# Reshaping a nanobody interface with a dodecin domain

The target was a dodecin domain-containing protein from Nitrososphaera.

Target sequence: MVFKYIDILGESTKSFEDAVQNAITETAKTVKDIRTAEVMKMNAIVNSDKIVEYQAVVRVAFRVRRKEG

Starting nanobody, numbered sequentially along the chain: EVQLLESGGGLVQPGGSLRLSCAASGFNFDVYAMSWVRQAPGKGPEWVSGINTDGDLIYYADSVQGRFTISRDNSKNTLYLQMNSLRAEDTAVYYCARSRRFSPYYFGSLGYFDSRGQGTLVTVSS

Modelled complex:
């Protein structure tokens, strides 16, 4: 068994937690067996002194079985 | 408005070197993975190299491994490609491309990249 990694940008208008969840949800569309998500970077887009977008760069780890049949 | 502006292309002899730059604006450069993609005349696009958000993960196509070096400077919103030992087969329009994801399993797909620039032409000819 091996772990593989995808880095993905998650975005939300609601919160950083939702941005991270969206990154995990998007990753789950193409991979199975997600085990961990490491938040590498958080960023907020600000307009008129208000946050209008939350961004999280997430490293998602998932397990891949090697050729056992 | 997302803008990616490539520069540094030109005519160079085989064995020569060029350094390409890509100036980014209109988005937070720091949270996007970046790649160089090239398209030779009459051919489909070919992924060349990719770099993650902080530059700690870097990949190259086999055809350029050892000759090209990708880098980024997030403080200047700029992506670079140092091209050494250029060959005639490196002749192409080179595009800077951004992606919301960085996965070595998908670099060959045009749909992987959500934006690219207008490109800069590199011609390697004697």
């Amino acid at each position: 068994m091996v772990f593989k990694y995808i880095d993905i940008l998650g975005e939300s208008t609601k919160s950083f937690e939702d941005a991270v969840q969206n990154a995990i949800t998007e990753t789950a569309k193409t991979v199975k067996d997600i085990r961990t998500a490491e938040v590498m970077k958080m960023n907020a887009i600000v307009n008129s002194d208000k946050i209008v977008e939350y961004q999280a760069v997430v490293r998602v780890a998932f397990r891949v079985r090697r050729k056992e049949g | 408005e997302v803008q990616l502006l490539e520069s540094g292309g030109g005519l160079v002899q085989p064995g020569g070197s060029l350094r390409l730059s890509c100036a980014a604006s209109g988005f937070n450069f720091d949270v996007y993975a970046m790649s160089w993609v090239r398209q030779a005349p009459g051919k489909g696009p070919e992924w060349v190299s990719g770099i993650n958000t902080d530059g700690d993960l870097i990949y190259y196509a086999d055809s350029v491994q050892g000759r090209f070096t990708i880098s980024r400077d997030n403080s200047k919103n700029t992506l670079y490609l140092q091209m050494n030992s250029l060959r005639a087969e490196d002749t192409a329009v080179y595009y800077c491309a951004r992606s919301r994801r960085f996965s070595p399993y998908y670099f060959g797909s045009l749909g992987y990249f959500d934006s690219r620039g207008q490109g800069t032409l590199v011609t390697v000819s004697s």

All structures and binding effects described here were predicted by computer, and none was measured in a laboratory.

## CDR3 and CDR2 along the target's strands

The first step, R100K, altered a CDR3 arginine that made a backbone-to-backbone hydrogen bond with target Leu9 and a salt bridge with target Glu11. The prediction was that R100K strengthened binding, and the variant became the current lead. Lys100 kept both interactions and also packed against Leu9. Its slimmer side chain may have settled more easily beside that leucine while still supplying a positive charge.

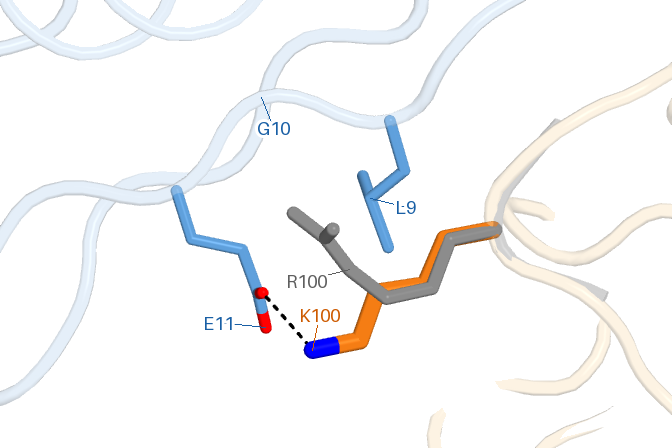
R100K is shown with the old side chain in gray, the new one in orange, and target Leu9, Gly10 and Glu11 in blue. In every panel, a dashed line is a polar contact in that particular model; the text counts only contacts that most of the models share.

D54F+Y106F replaced CDR2's Asp54, which formed a salt bridge with target Lys41, and CDR3's Tyr106, which grazed target Thr30. The predicted change in binding was a decrease, so the pair was dropped. Phe54 lay against target Met40, Lys41 and Val57, Phe106 rested on Thr30, and binder Asp30 gained a salt bridge to Lys41. The added contacts did not explain the decline, and neither substitution could be blamed alone.

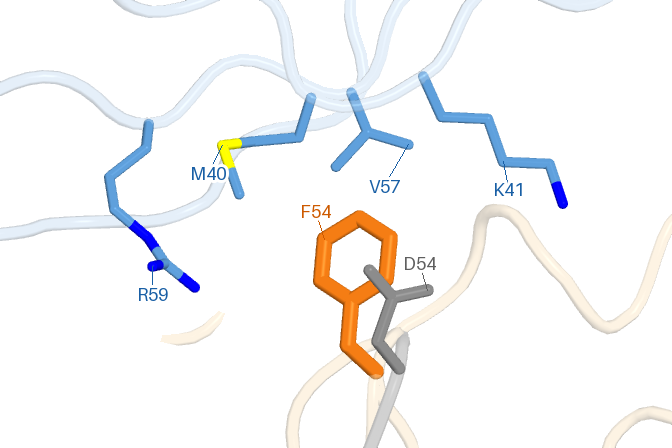
D54F is shown beside target Met40, Lys41, Val57 and Arg59.

F102M changed a CDR3 residue whose backbone was hydrogen-bonded to that of target Asp7. Carrying F102M, the binder was expected to bind far worse than the current lead, and Phe102 stayed. The variant could not be placed reliably on the target. Methionine offers the same backbone groups, so the ring may have been needed to hold the loop in shape for that bond.

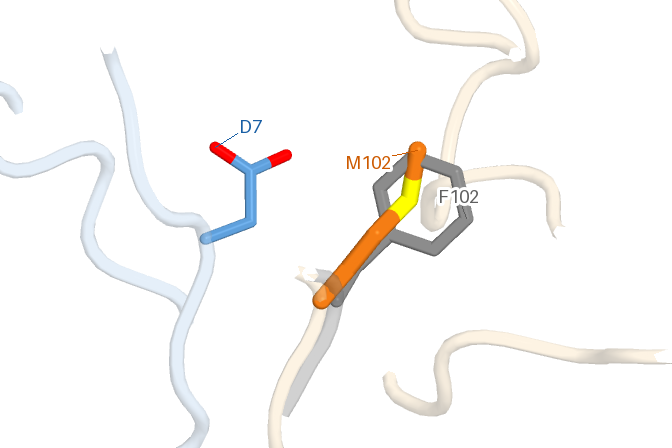
F102M is shown next to target Asp7.

Y105D put a short acidic side chain in place of a CDR3 tyrosine that leaned on target Lys4. Next to the current lead, the variant was predicted to bind about equally well, and it was not adopted. Asp105 found no lasting partner, but binder Arg101 now touched target Glu26, and binder Tyr106 hydrogen-bonded to target Thr30. Either these gains offset the loss, or the Lys4 contact had been worth little.

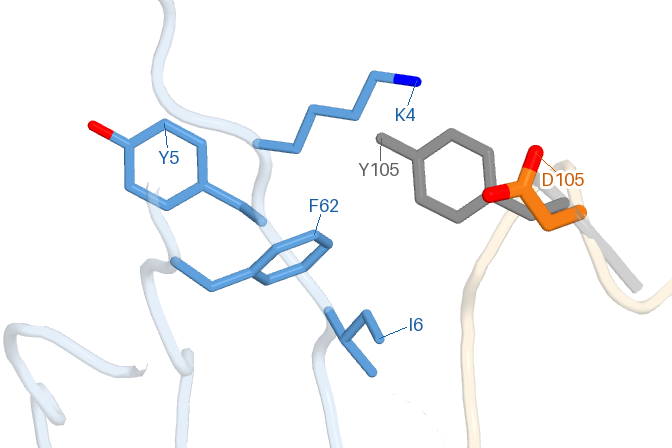
Y105D is shown with target Lys4, Tyr5, Ile6 and Phe62.

L57W+S103V enlarged CDR2's Leu57, which only brushed target Asp7 and Arg59, and CDR3's Ser103, which sat against target Ile6. Modelling suggested that the pair greatly weakened binding, and it was discarded. No dependable bound arrangement emerged. A bulky indole beside charged residues or a branched valine within the loop could have disturbed the fit, but their effects were not separable.

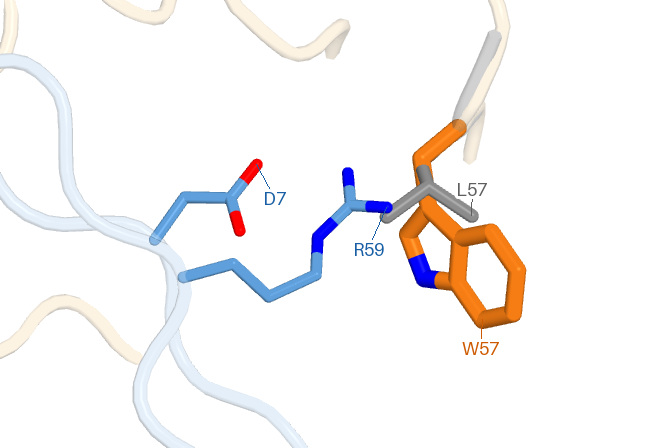
L57W is shown near target Asp7 and Arg59, with the variant laid onto the earlier design's pose.

## The surface around target Lys41, and CDR3 near Ile6

T53F introduced an aromatic ring where CDR2's Thr53 touched target Val57. The computed effect was an increase in binding, and T53F joined R100K in the current lead. Phe53 spread across target Met40, Lys41 and Val57. Binder Asp30 traded its backbone hydrogen bond to Lys41 for a salt bridge, while binder Asp54 lost its bridge to that lysine and binder Asn28 lost a hydrogen bond to target Asn43. Covering more nonpolar surface, which can include a lysine's hydrocarbon stem, probably outweighed the polar losses.

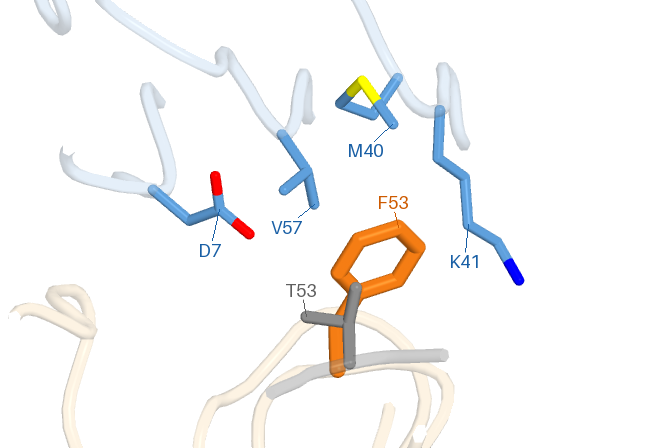
T53F is shown among target Asp7, Met40, Lys41 and Val57.

D56E+S103R lengthened binder Asp56, by then only skimming target Arg59, and binder Ser103, still against target Ile6. With both substitutions, the binder was predicted to bind worse than the current lead, and neither was kept. Glu56 engaged Arg59 no better. Arg103 retained the Ile6 contact and hydrogen-bonded to target Thr30, while binder Tyr105 left target Lys4. The long arginine may have unsettled the loop, although Glu56 could also have contributed.

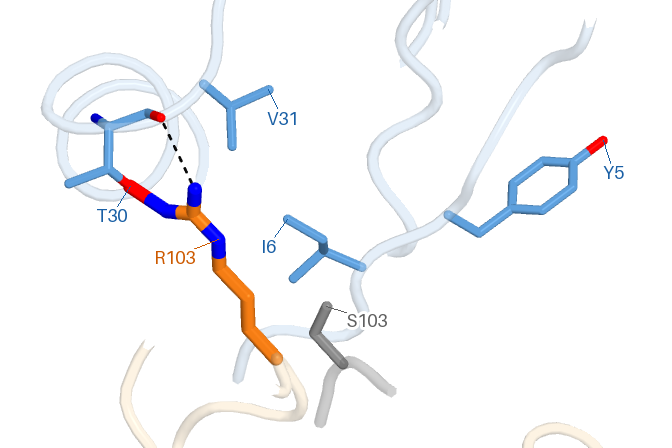
S103R is shown with target Tyr5, Ile6, Thr30 and Val31.

D30W replaced the CDR1 aspartate that now paired with target Lys41. Compared with the current lead, the variant bound far worse in the model, so Asp30 remained. Trp30 packed against target Lys41 and Asn43, but the salt bridge was gone and binder Val31 lost contact with Lys41. A large neutral ring was apparently a poor exchange for a charge partner.

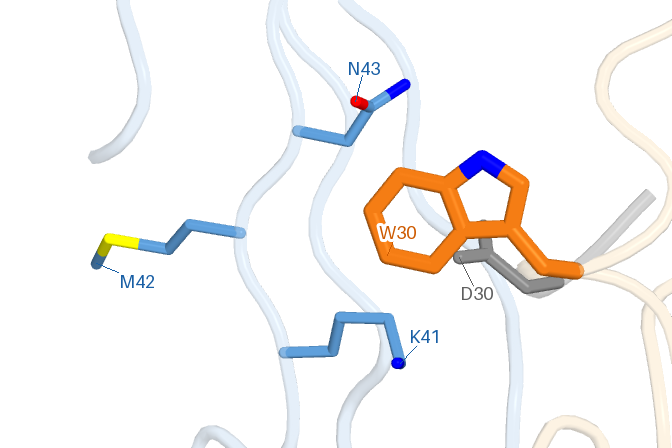
D30W is shown beside target Lys41, Met42 and Asn43.

F53L exchanged the binder's ring on target Met40, Lys41 and Val57 for a branched aliphatic side chain. The expectation from modelling was that F53L sharply weakened binding, and it was set aside. Leu53 still reached Lys41 and Val57 but missed Met40. Hydrophobic character alone therefore seemed insufficient without the reach or flat face of phenylalanine.

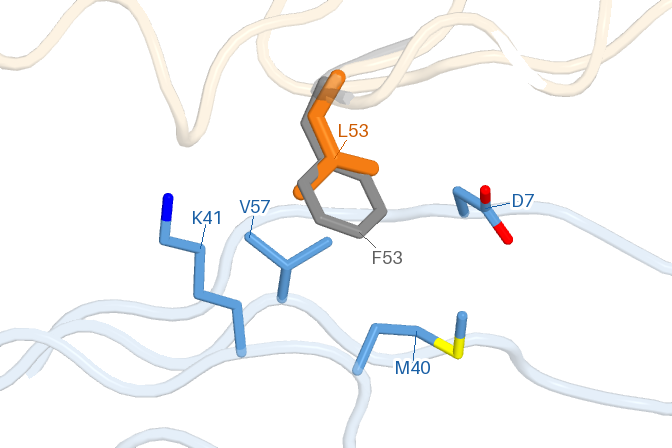
F53L is shown with target Asp7, Met40, Lys41 and Val57.

Y32R+P104L changed CDR1's Tyr32, which rested on target Leu9, and CDR3's Pro104, which scarcely met target Tyr5. The predicted change in binding was a large decrease, and both original residues stayed. The variant's position on the target was too uncertain to interpret. Putting a charge beside Leu9 and removing proline's backbone restraint were both plausible costs, but this step could not distinguish them.

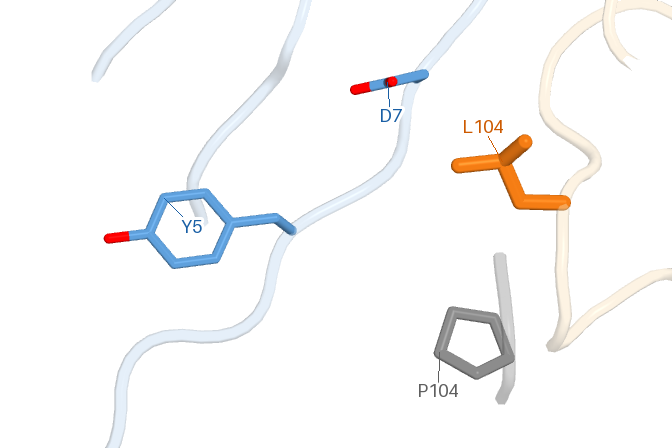
P104L is shown near target Tyr5 and Asp7, with the variant superimposed on the earlier design's pose.

## Nonpolar patches at target Phe62, Leu9 and Met40

Y105L returned to the binder tyrosine lying against target Lys4. Carrying Y105L, the binder was predicted to bind better than the current lead, and the substitution was carried forward. Leu105 packed against target Ile6 and Phe62. Neighboring Tyr106 in the binder gained packing on target Ile6 and Thr30, plus a hydrogen bond to Thr30. Since aspartate at position 105 had made little difference, the benefit probably came from this new nonpolar cluster rather than simply from removing tyrosine.

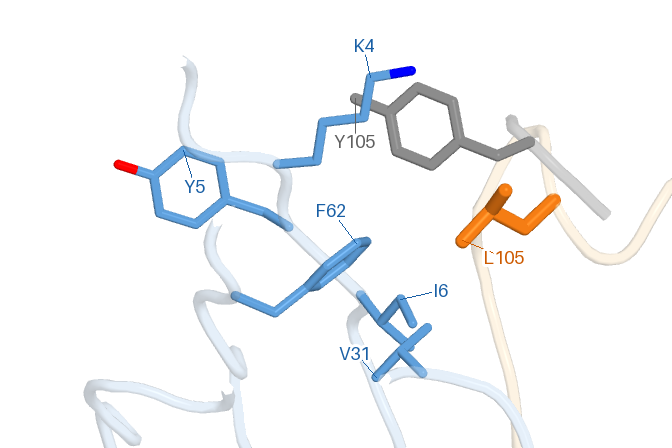
Y105L is shown among target Lys4, Tyr5, Ile6, Val31 and Phe62.

K100R restored the starting residue where binder Lys100 held target Leu9, through backbone bonding and packing, and paired with target Glu11. Beside the current lead, this variant was computed to bind far worse, so lysine stayed. Arg100 kept the backbone bond and salt bridge and added a hydrogen bond to Leu9's backbone, but its packing shifted from Leu9 to Glu11. As in the first step, the fit against Leu9 appeared to matter, here more than an extra hydrogen bond.

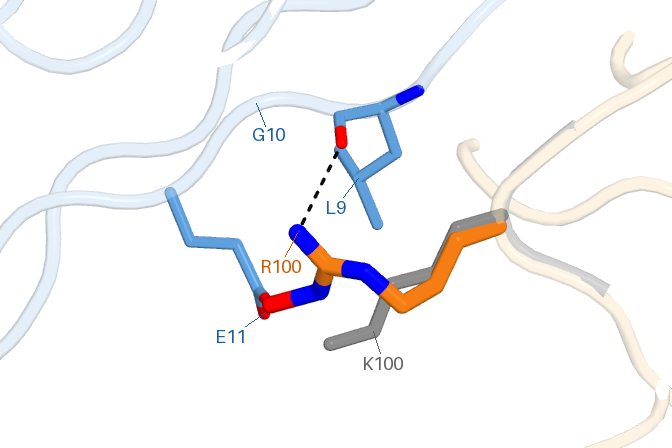
K100R is shown beside target Leu9, Gly10 and Glu11.

F53R placed a positive charge where binder Phe53 covered target Met40, Lys41 and Val57. The prediction was that F53R greatly weakened binding, and it was rejected. The model gave no trustworthy placement for the variant. Arginine's charged tip was probably ill suited to a largely nonpolar patch that also held a lysine.

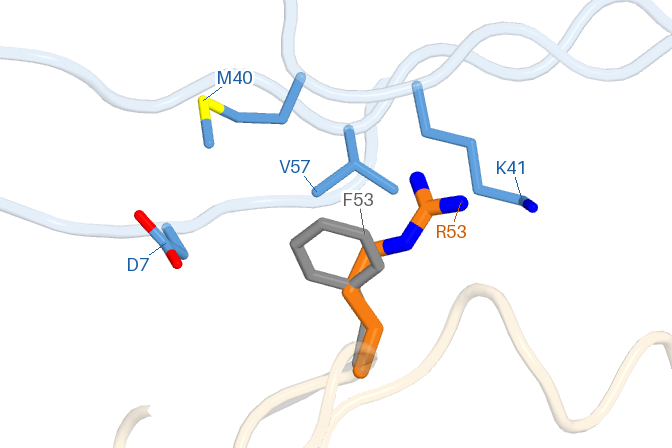
F53R is shown with target Asp7, Met40, Lys41 and Val57, with the variant overlaid on the earlier design's pose.

## The target's helix and the edges of the interface

N28V+R101Y altered CDR1's Asn28, hydrogen-bonded to target Gln55, and CDR3's Arg101, which lay against target Ile8 and Glu26 and formed a salt bridge with the latter. The modelled change in binding was an increase, and both substitutions entered the current lead. Val28 packed against target Ile45. Tyr101 kept contact with Ile8 and the helix residue Glu26, replacing the salt bridge with a hydrogen bond. Better nonpolar packing at either site could have produced the gain, so neither earned sole credit.

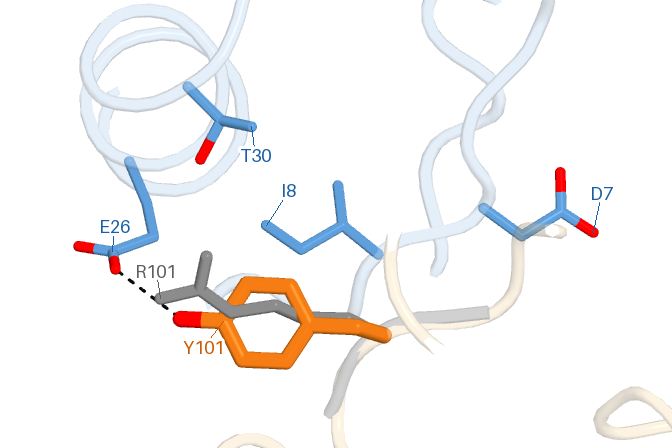
R101Y is shown with target Asp7, Ile8, Glu26 and Thr30.

L57D introduced a negative charge where binder Leu57 made glancing contact with target Asp7 and Arg59. With L57D, the binder was expected to bind much like the current lead, which was retained. Asp57 formed a salt bridge with Arg59 but also sat near the like-charged Asp7, and binder Leu105 lost contact with target Ile6. The attraction and these costs may have roughly cancelled.

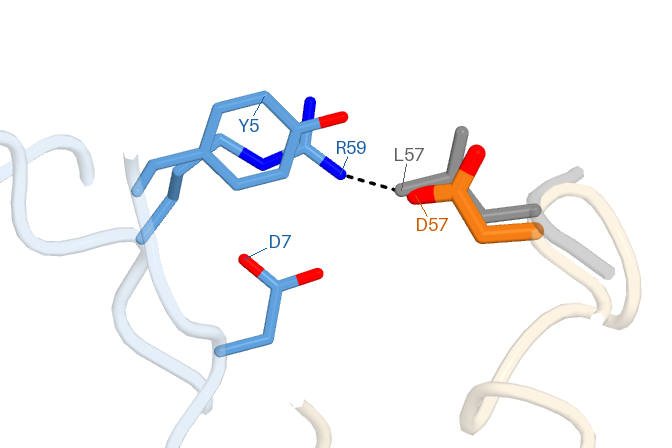
L57D is shown beside target Tyr5, Asp7 and Arg59.

Y101L replaced the binder tyrosine that spanned target Ile8 and Glu26 and hydrogen-bonded to the glutamate. Relative to the current lead, the variant was predicted to bind worse, and Tyr101 remained. Leu101 touched only Ile8. Binder Ser103 gained a hydrogen bond to the backbone of target Tyr5, but binder Tyr106 no longer packed against target Thr30. The likely cost was a looser hold on the helix bearing Glu26 and Thr30.

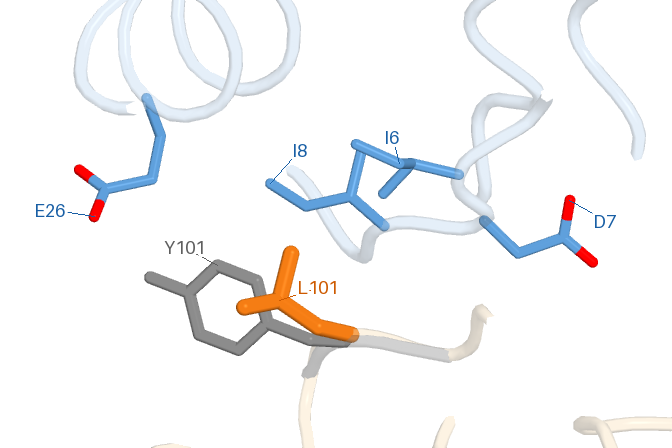
Y101L is shown with target Ile6, Asp7, Ile8 and Glu26.

Y101W+S103Y enlarged binder Tyr101, on target Ile8 and Glu26, and binder Ser103, on target Ile6. Modelling suggested that the pair weakened binding, and it was not kept. Trp101 reached target Ile6, Ile8, Glu26, Thr27 and Thr30 but lacked the hydrogen bond to Glu26. Tyr103 covered target Ile6 and Phe62, while binder Leu105 and Tyr106 both lost Ile6. The larger rings seemed to compete with their own neighbors for the same surface, though the share of each was unknown.

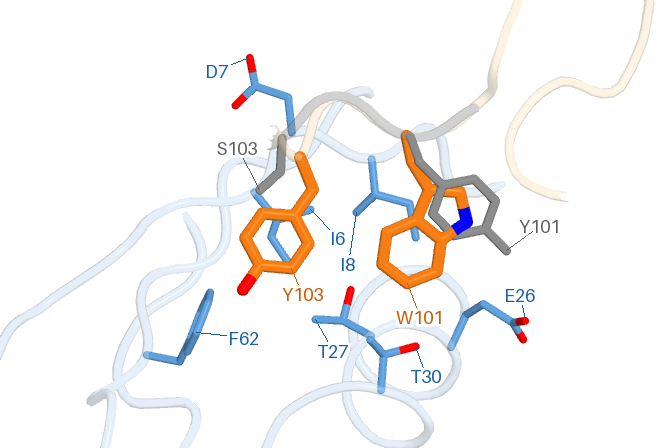
Y101W+S103Y is shown among target Ile6, Asp7, Ile8, Glu26, Thr27, Thr30 and Phe62.

## The whole interface

The best design overall carried N28V+T53F+R100K+R101Y+Y105L. It was predicted to bind far better than the starting nanobody, and its interface was modelled with confidence.

Final sequence: EVQLLESGGGLVQPGGSLRLSCAASGFVFDVYAMSWVRQAPGKGPEWVSGINFDGDLIYYADSVQGRFTISRDNSKNTLYLQMNSLRAEDTAVYYCARSKYFSPLYFGSLGYFDSRGQGTLVTVSS

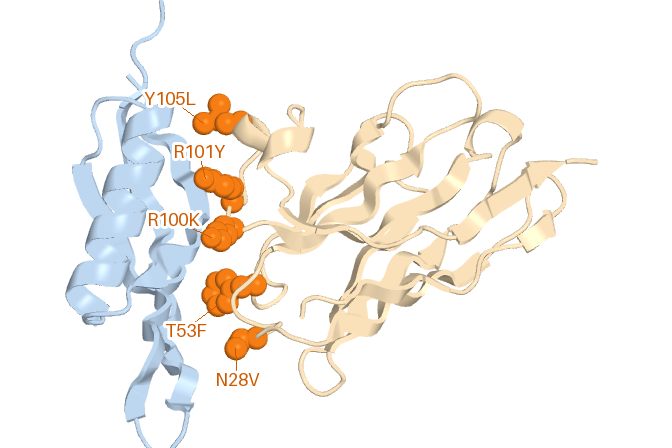
The whole final complex is shown with the target in pale blue, the binder in pale orange, and side chains that differ from the start as orange spheres.

The predictions favored a CDR3 that paired its backbone with target Asp7 and Leu9 and covered the nonpolar side chains nearby. On the binder, this meant lysine at 100 to meet target Leu9 and Glu11, tyrosine at 101 to link target Ile8 with Glu26, and phenylalanine at 102. A small serine at 103 appeared to leave room for Leu105 on target Ile6 and Phe62, and for Tyr106 on target Ile6 and Thr30.

In the other binder loops, they favored an aromatic Phe53 across target Met40, Lys41 and Val57, with an acidic Asp30 to pair with that lysine. Binder Val31 and Tyr32 covered target Leu9, and binder Val28 met target Ile45, although none of the three was tested alone.

The changes to avoid, on these predictions, were leucine or arginine at binder position 53, tryptophan at 30, arginine at 100, leucine at 101 and methionine at 102. Every variant with a larger residue at 103 also fared worse, though always alongside a second substitution. Added bulk seemed most useful where it reached uncovered nonpolar surface while leaving target Lys41 a charge partner and the CDR3 packing intact.